# Shaping an antibody Fv against a bacterial mRNA interferase

The target was an mRNA interferase from Bacillota, a type of toxin that cleaves RNA. The site combined strands and neighbouring loops, with several arginines set among hydrophobic side chains.

Target sequence: MKEFIYRKGDVFLADLGIPHGSEQGGRRPVVIIQNDDGCVYSPTVTMVPMTTAIKKPFQKSHYILRYSDCIRYRSMVEAEQIQTIDKDRIIRRIGHLDPRDISGIEEAMRNHFGFDIPDCIEAP

Starting Fv: VH: QVQLRESGPGLVKPSQTLSLTCTVSGDSINGAWDDWNWIRQRPGRGLEWIGYIDHENETSYNPSLRSRIAISLETAKNQLSLRLSSVSAADTAIYYCAREILKIFEDEASESRTFWGQGTLVTVSS VL: DIQMTQSPSSLSASVGDRVTITCRASHNIGYNANWYQQKPGKAPKLLIYAYGNLQSGVPSRFSGSGSRTDFTLTISSLQPEDFAAYYCQQFYSNRYTFGQGTRLEIK

The two are predicted to dock like this:
Amino acid sequence: MKEFIYRKGDVFLADLGIPHGSEQGGRRPVVIIQNDDGCVYSPTVTMVPMTTAIKKPFQKSHYILRYSDCIRYRSMVEAEQIQTIDKDRIIRRIGHLDPRDISGIEEAMRNHFGFDIPDCIEAP
Amino acid sequence: QVQLRESGPGLVKPSQTLSLTCTVSGDSINGAWDDWNWIRQRPGRGLEWIGYIDHENETSYNPSLRSRIAISLETAKNQLSLRLSSVSAADTAIYYCAREILKIFEDEASESRTFWGQGTLVTVSS
Amino acid sequence: DIQMTQSPSSLSASVGDRVTITCRASHNIGYNANWYQQKPGKAPKLLIYAYGNLQSGVPSRFSGSGSRTDFTLTISSLQPEDFAAYYCQQFYSNRYTFGQGTRLEIK
Repeated sequence: MKEFIYRKGDVFLADLGIPHGSEQGGRRPVVIIQNDDGCVYSPTVTMVPMTTAIKKPFQKSHYILRYSDCIRYRSMVEAEQIQTIDKDRIIRRIGHLDPRDISGIEEAMRNHFGFDIPDCIEAP
Repeated sequence: QVQLRESGPGLVKPSQTLSLTCTVSGDSINGAWDDWNWIRQRPGRGLEWIGYIDHENETSYNPSLRSRIAISLETAKNQLSLRLSSVSAADTAIYYCAREILKIFEDEASESRTFWGQGTLVTVSS
Repeated sequence: DIQMTQSPSSLSASVGDRVTITCRASHNIGYNANWYQQKPGKAPKLLIYAYGNLQSGVPSRFSGSGSRTDFTLTISSLQPEDFAAYYCQQFYSNRYTFGQGTRLEIK
């Protein structure tokens, strides 16, 4: 097995196994969404899977990729399908997303989790 | 329409290097989603995977042949190549190039996941 | 290395018969097995991908099943055009390993 360097926005092919219920499974591209490249010693990585089954494209937790050359097929990320997986599930590196697509995925995650980023209007 | 076509000498002398080219039309060889393979079939035998190369020039080779294999991409010509060194009669085979597409598993199987050339016979004979 | 062992190596059957070919992987490969058909003088043709998914254009009499180490190709009602060699192939690792093949002969 190859060891990879994982950076936010990297796309890897992963084997997510046989899906349970409505979970996304099988061999598919995944986007690395964790911030800390210093987790090089962790046995796991946090990602969201991609899908070509474009369902509910206007749901706020969904994002259709638009700008990344490494993506061959029209693909969507569903933030609700976020997983932390063992690095042994990673097969190969596909590429790295355009910053605009990374931003879109991050917005979909914010919408899914309901994060409000505090307004820092009390300047220092 | 993706098509693959093998070309090269049909006859190679023992101890020489077998060199084959696979020309790809209908799509780019430099896509991130493909493994570009060489497979061979010796007379009366089954399929034997030789190796593959990807768009980042990462290779994987059959361990039994690894010391003799070199696979490369020539992206400007949309071609992949195979070099097999120090051949003997045991290397006489039909050689195929093949594309394996690393497709998303959404059960949208309306398109081919693999593309194969017609194969080219290479005979190793003195 | 992952080895793929096919059984049987050859098989004779009549039109209309149900035919089963098996393949055993030396390691757990999950569902990462394909099945190919090869007719004399032709390049192999993909039949089944990822253990049980029928490739577009392949007749529904072909089916695949199994997981982990044991995989099966079934032809439910054999037709004259099914005379061919059949190969399983693993694609779990960074390698593509074929089984040794099964020759299916029509009586």

All structures were computed, and every effect on binding was a model's judgement of the interface, not a measurement. Binder residues are marked HC (heavy chain) or LC (light chain), and unmarked residues belong to the target. Numbering runs sequentially along each chain rather than following an antibody scheme. Each variant was built on, and compared with, the best design so far, called the reference.

## The heavy-chain loops

The first variant, HC Ile104Arg/Glu111Arg, altered CDR-H3 in a starting design that had no reliable placement on the target. The predicted result was a setback. This variant could not be placed either, so contacts offered no explanation, although extra positive charge may have suited an arginine-rich surface poorly.

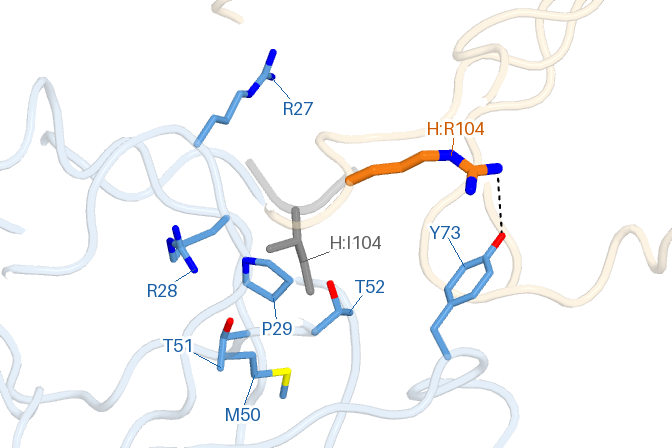
HC Ile104Arg, with the old side chain gray, the new one orange, and target residues including Arg27, Arg28 and Met50 blue. Dashes in these pictures mark polar contacts in a single prediction; the text goes by what most predictions agree on, which may be fewer bonds.

HC Asp35Thr changed a CDR-H1 residue whose contacts were likewise undefined. Swapped into the reference, it boosted predicted binding and was kept. The Fv now had a credible pose, with the threonine against Arg92. A compact, branched side chain may have fitted along that arginine better than a carboxylate.

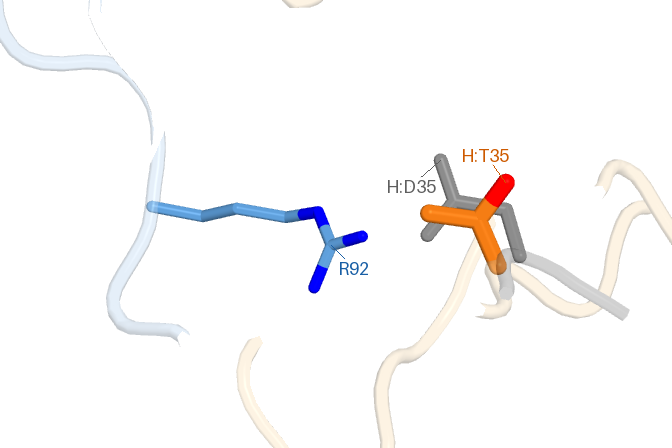
HC Asp35Thr beside target Arg92.

## Around Arg27 and Arg28

In LC Phe91Tyr/Tyr92Glu, the original phenylalanine lay against Arg27 and hydrogen-bonded to it through the backbone, while the original tyrosine grazed Asp15 and Ile91. Against the reference, modelled binding was judged about equivalent, and the pair was not kept. LC Tyr91 preserved both Arg27 contacts. LC Glu92 sat near the like-charged Asp15, with no evident net cost to the pair.

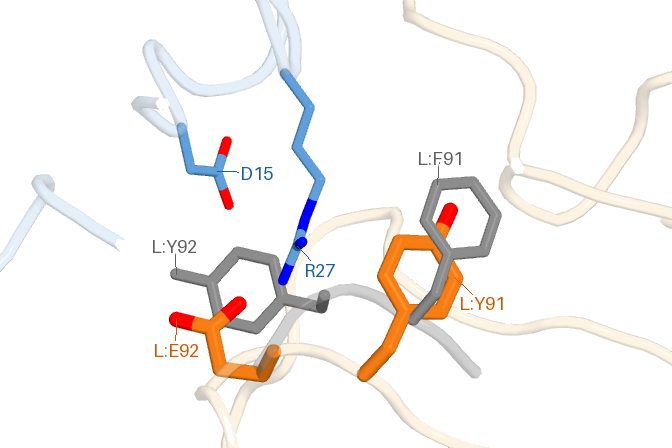
LC Phe91Tyr/Tyr92Glu with target Asp15 and Arg27.

HC Ser60Thr/Ile104Phe replaced a serine with no stable contact and an isoleucine resting on Arg27 and Arg28. The computed verdict was an improvement, and both edits were carried forward. HC Phe104 spread across Arg28, Pro29, Met50, Thr51 and Thr52. HC Thr60 brushed Lys2, which gained a hydrogen bond from the HC Thr59 backbone. Broader packing plausibly helped offset lost salt bridges to Arg72 and Arg92, though neither edit was tested alone.

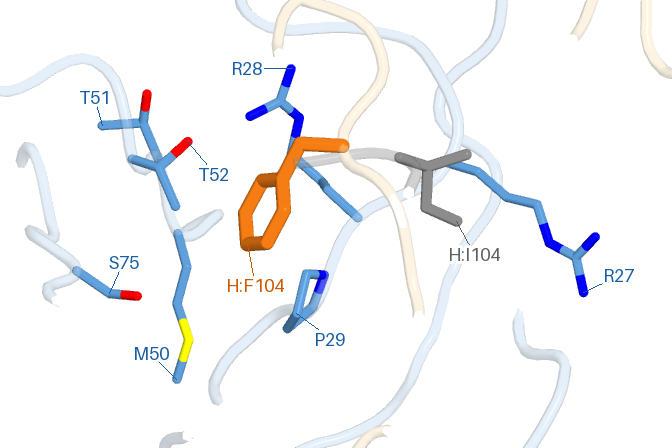
HC Ile104Phe among target Arg27, Arg28, Pro29, Met50, Thr51 and Thr52.

## The Cys70 loop and the Arg92 strand

HC Ala32Leu enlarged a residue whose backbone hydrogen-bonded to Arg92. Introduced into the reference, it impaired predicted binding. The leucine reached Cys70, but the Arg92 bond disappeared, as did the hydrogen bond from HC Trp33 to the Cys70 backbone. The added bulk probably displaced CDR-H1.

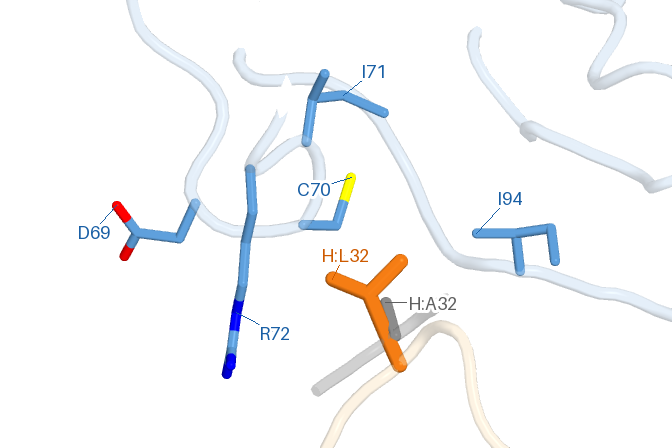
HC Ala32Leu near target Cys70, Ile71 and Ile94.

HC Leu102Lys put a charge where leucine had packed against Leu13. Compared with the reference, its modelled binding was judged far worse. No dependable pose remained, likely because burying a lysine on this hydrophobic spot was too costly.

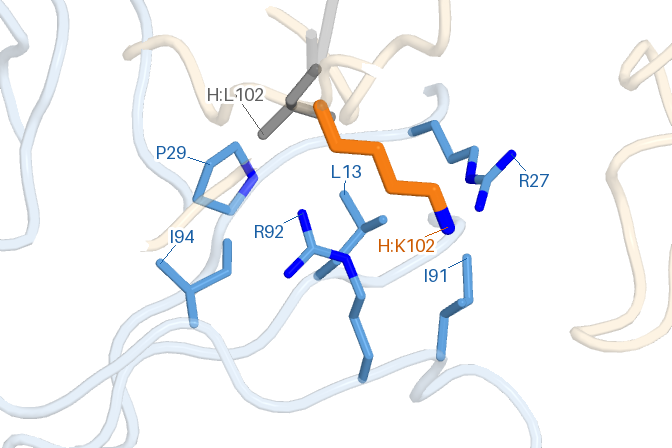
HC Leu102Lys, laid onto the earlier design's pose, with target Leu13, Pro29 and Ile94.

HC Asp54Glu/LC Tyr92Phe changed residues in glancing contact with Arg92 and Asp15, respectively. The prediction was a large setback. HC Glu54 formed a salt bridge with Arg92, and the LC Phe92 backbone bonded to Arg27, but HC Thr35 left Arg92 and HC Thr59 lost its bond to Lys2. The longer acid may have competed with HC Thr35 for the arginine, although the pairing left the cause open.

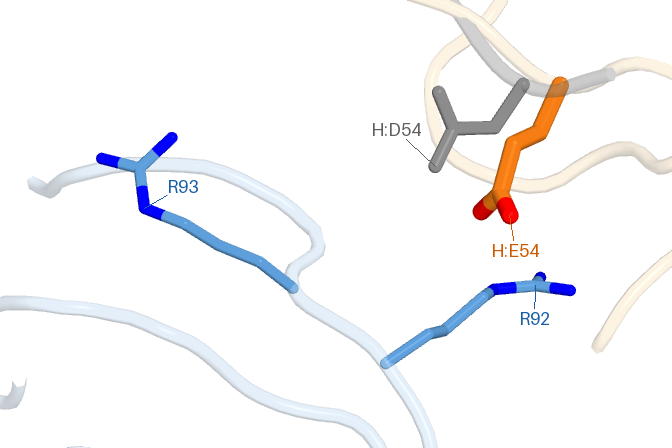
HC Asp54Glu with target Arg92 and Arg93.

HC Ala32Ile/LC Phe91Tyr revisited two residues whose backbones bonded to Arg92 and Arg27, respectively. Placed in the reference, the pair sharply weakened predicted binding. The isoleucine touched Cys70, Ile71 and Ile94, yet the same two CDR-H1 hydrogen bonds vanished as with leucine. Since LC Tyr91 again kept its contacts, crowding at HC position 32 seemed the likelier cause.

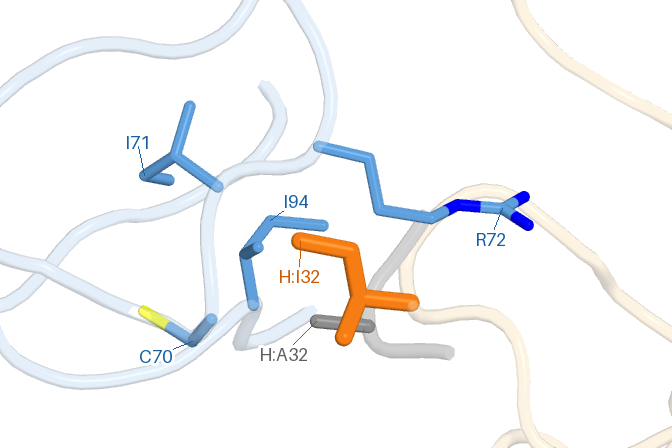
HC Ala32Ile among target Cys70, Ile71, Arg72 and Ile94.

## Asp15, Arg93 and Tyr73

HC Arg113Ile/LC Tyr92Gln replaced an arginine with no lasting target contact and the tyrosine that skimmed Asp15. Set against the reference, its computed binding was judged better, and it became the new reference. LC Gln92 hydrogen-bonded to Asp15 and, through its backbone, to Arg27. An amide can donate a hydrogen bond to that acid, as the earlier glutamate and phenylalanine side chains could not. HC Ile113 made no steady contact, but the pose shifted and HC Asp34 regained its salt bridge to Arg72, so either edit could have contributed.

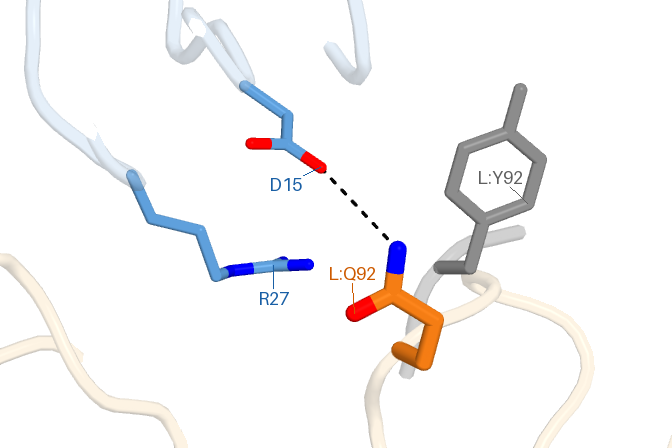
LC Tyr92Gln with target Asp15 and Arg27.

HC Glu56Asp/LC Phe91Ala shortened an acid paired with Arg93 and removed the ring lying on Arg27. The predicted change was neutral, and the reference stood. HC Asp56 held the salt bridge, whereas LC Ala91 only grazed Arg27, suggesting that the ring was dispensable here.

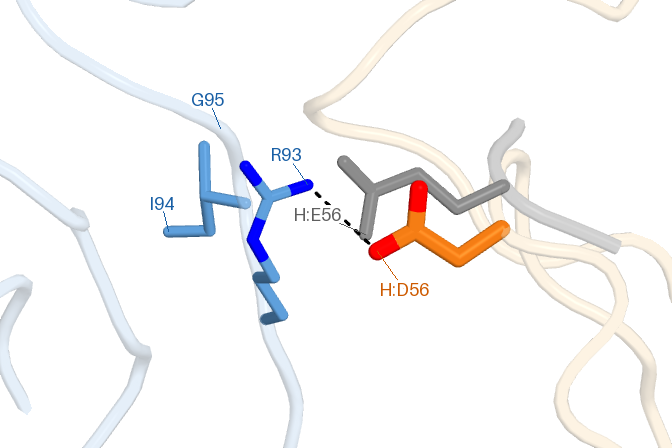
HC Glu56Asp beside target Arg93, Ile94 and Gly95.

In HC Glu58Asn/HC Phe105Leu/LC Asn32Ala, neither original heavy-chain residue had a steady partner on the target, and LC Asn32 merely brushed Arg27. Swapped into the reference, the trio strengthened predicted binding and was retained. HC Leu105 settled on Tyr73, HC Asn58 lightly touched Lys2, and LC Ala32 made no stable contact. HC Trp33 and HC Leu102 also gained Ile94, and HC Phe104 recovered Met50, lost in the earlier shift. Closer hydrophobic packing was the likely benefit, attributable to no single edit.

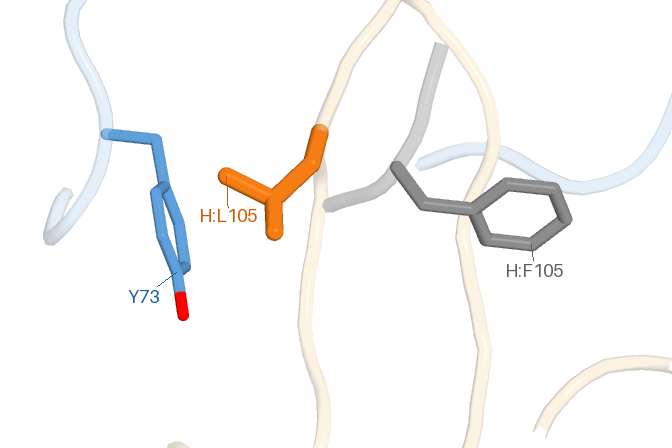
HC Phe105Leu beside target Tyr73, with the old binder laid onto the new pose.

## CDR-H3 and CDR-L3 near Arg27 and Ile91

HC Glu106Pro/LC Asn94Glu replaced a glutamate that just reached Thr52 and an asparagine hydrogen-bonded to the Ile91 backbone. The computed outcome was a severe setback. The proline's backbone bonded to Thr52, and LC Glu94 formed a salt bridge with Arg27, but the Ile91 hydrogen bond was gone. HC Trp33, HC Leu102 and HC Phe104 lost packing on Tyr73, Ile94 and Arg28, respectively, which the new polar contacts apparently could not repay.

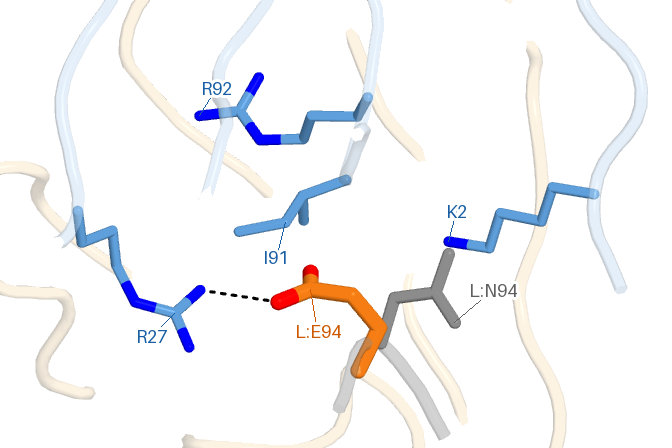
LC Asn94Glu with target Lys2, Arg27, Ile91 and Arg92.

HC Glu108Gly removed a side chain at a position in marginal contact with Arg27. Relative to the reference, modelled binding was judged worse. The glycine grazed Arg27 and Arg28, so contacts did not explain the decline. A floppier loop or weaker long-range attraction to the arginines might have been responsible.

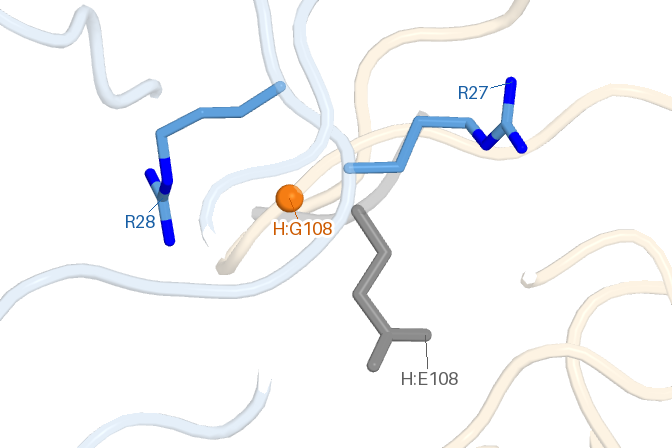
HC Glu108Gly near target Arg27 and Arg28.

HC Leu105Ile/HC Glu106Arg/LC Asn94Pro altered the residues that packed against Tyr73, brushed Thr52 and bonded to the Ile91 backbone. Built into the reference, these edits greatly impaired predicted binding. Neither new heavy-chain residue held a target contact, and the proline touched Ile91 but had no hydrogen bond to donate. The same packing was lost as with HC Glu106Pro/LC Asn94Glu, hinting at a shared cause at one or both of those positions.

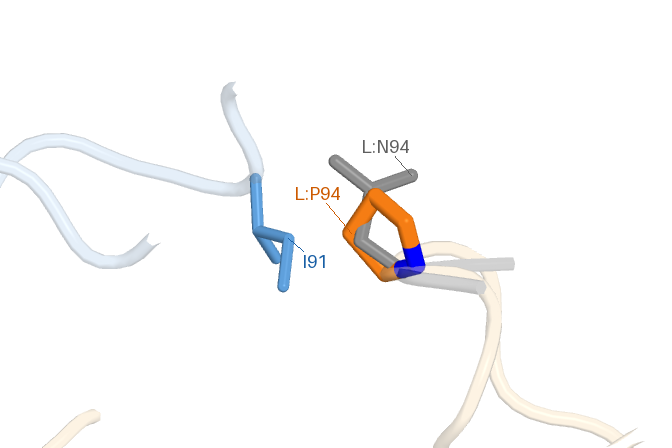
LC Asn94Pro beside target Ile91.

HC Glu56Asp/Glu111Asp shortened two acids, the first bridging to Arg93 and the second to both Arg27 and Arg92. Weighed against the reference, its computed binding was judged far worse. The salt bridges survived, but HC Leu102 lost Ile94 and HC Phe104 lost Arg28 and Met50. Because HC Asp56 had been tolerated in another pair, one unproven reading was that the shorter HC Asp111 pulled CDR-H3 out of position.

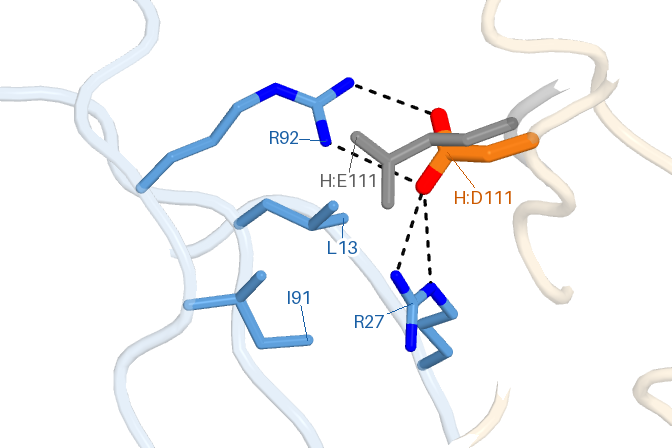
HC Glu111Asp among target Leu13, Arg27, Ile91 and Arg92.

## The whole interface

The best design carried HC Asp35Thr/Glu58Asn/Ser60Thr/Ile104Phe/Phe105Leu/Arg113Ile and LC Asn32Ala/Tyr92Gln. Its interface was confidently modelled, and its predicted binding was far better than that of the starting Fv.

Final Fv: VH: QVQLRESGPGLVKPSQTLSLTCTVSGDSINGAWDTWNWIRQRPGRGLEWIGYIDHENNTTYNPSLRSRIAISLETAKNQLSLRLSSVSAADTAIYYCAREILKFLEDEASESITFWGQGTLVTVSS VL: DIQMTQSPSSLSASVGDRVTITCRASHNIGYAANWYQQKPGKAPKLLIYAYGNLQSGVPSRFSGSGSRTDFTLTISSLQPEDFAAYYCQQFQSNRYTFGQGTRLEIK

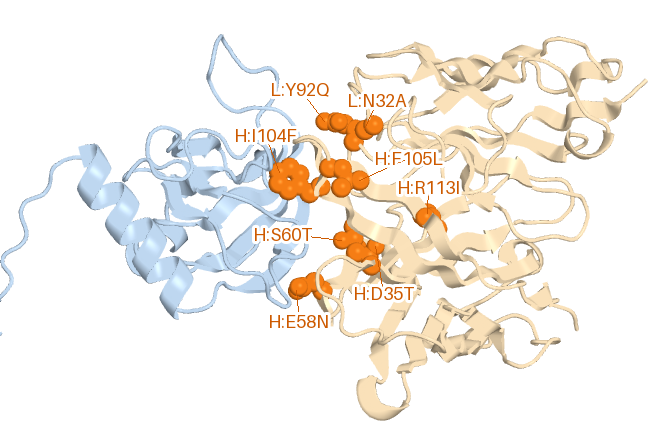
The final complex, with the target pale blue, the binder pale orange, and side chains that differ from the start as orange spheres.

The predictions favoured a hydrophobic centre: HC Leu102 on Leu13 and Ile94, an aromatic ring at HC 104 spanning Pro29 and Met50, HC Leu105 on Tyr73, and HC Trp33 against the Cys70 loop. Nearby, they preferred a small alanine at HC 32 and a threonine at HC 35 against Arg92.

Around that centre, the favoured design met the arginines with acids, pairing HC Glu111 with Arg27 and Arg92, HC Asp107 with Arg28, and HC Glu56 with Arg93. Amides at LC 92 and LC 94 supplied hydrogen bonds to Asp15 and the Ile91 backbone.

The predictions argued against bulk at HC 32, lysine at HC 102 and glycine at HC 108. Less directly, combined edits cautioned against adding arginines to CDR-H3, shortening HC Glu111, or replacing HC Glu106 and LC Asn94 together. Variants that gained a salt bridge while giving up established packing could fare much worse, so the modelled interface rewarded protecting that packing first.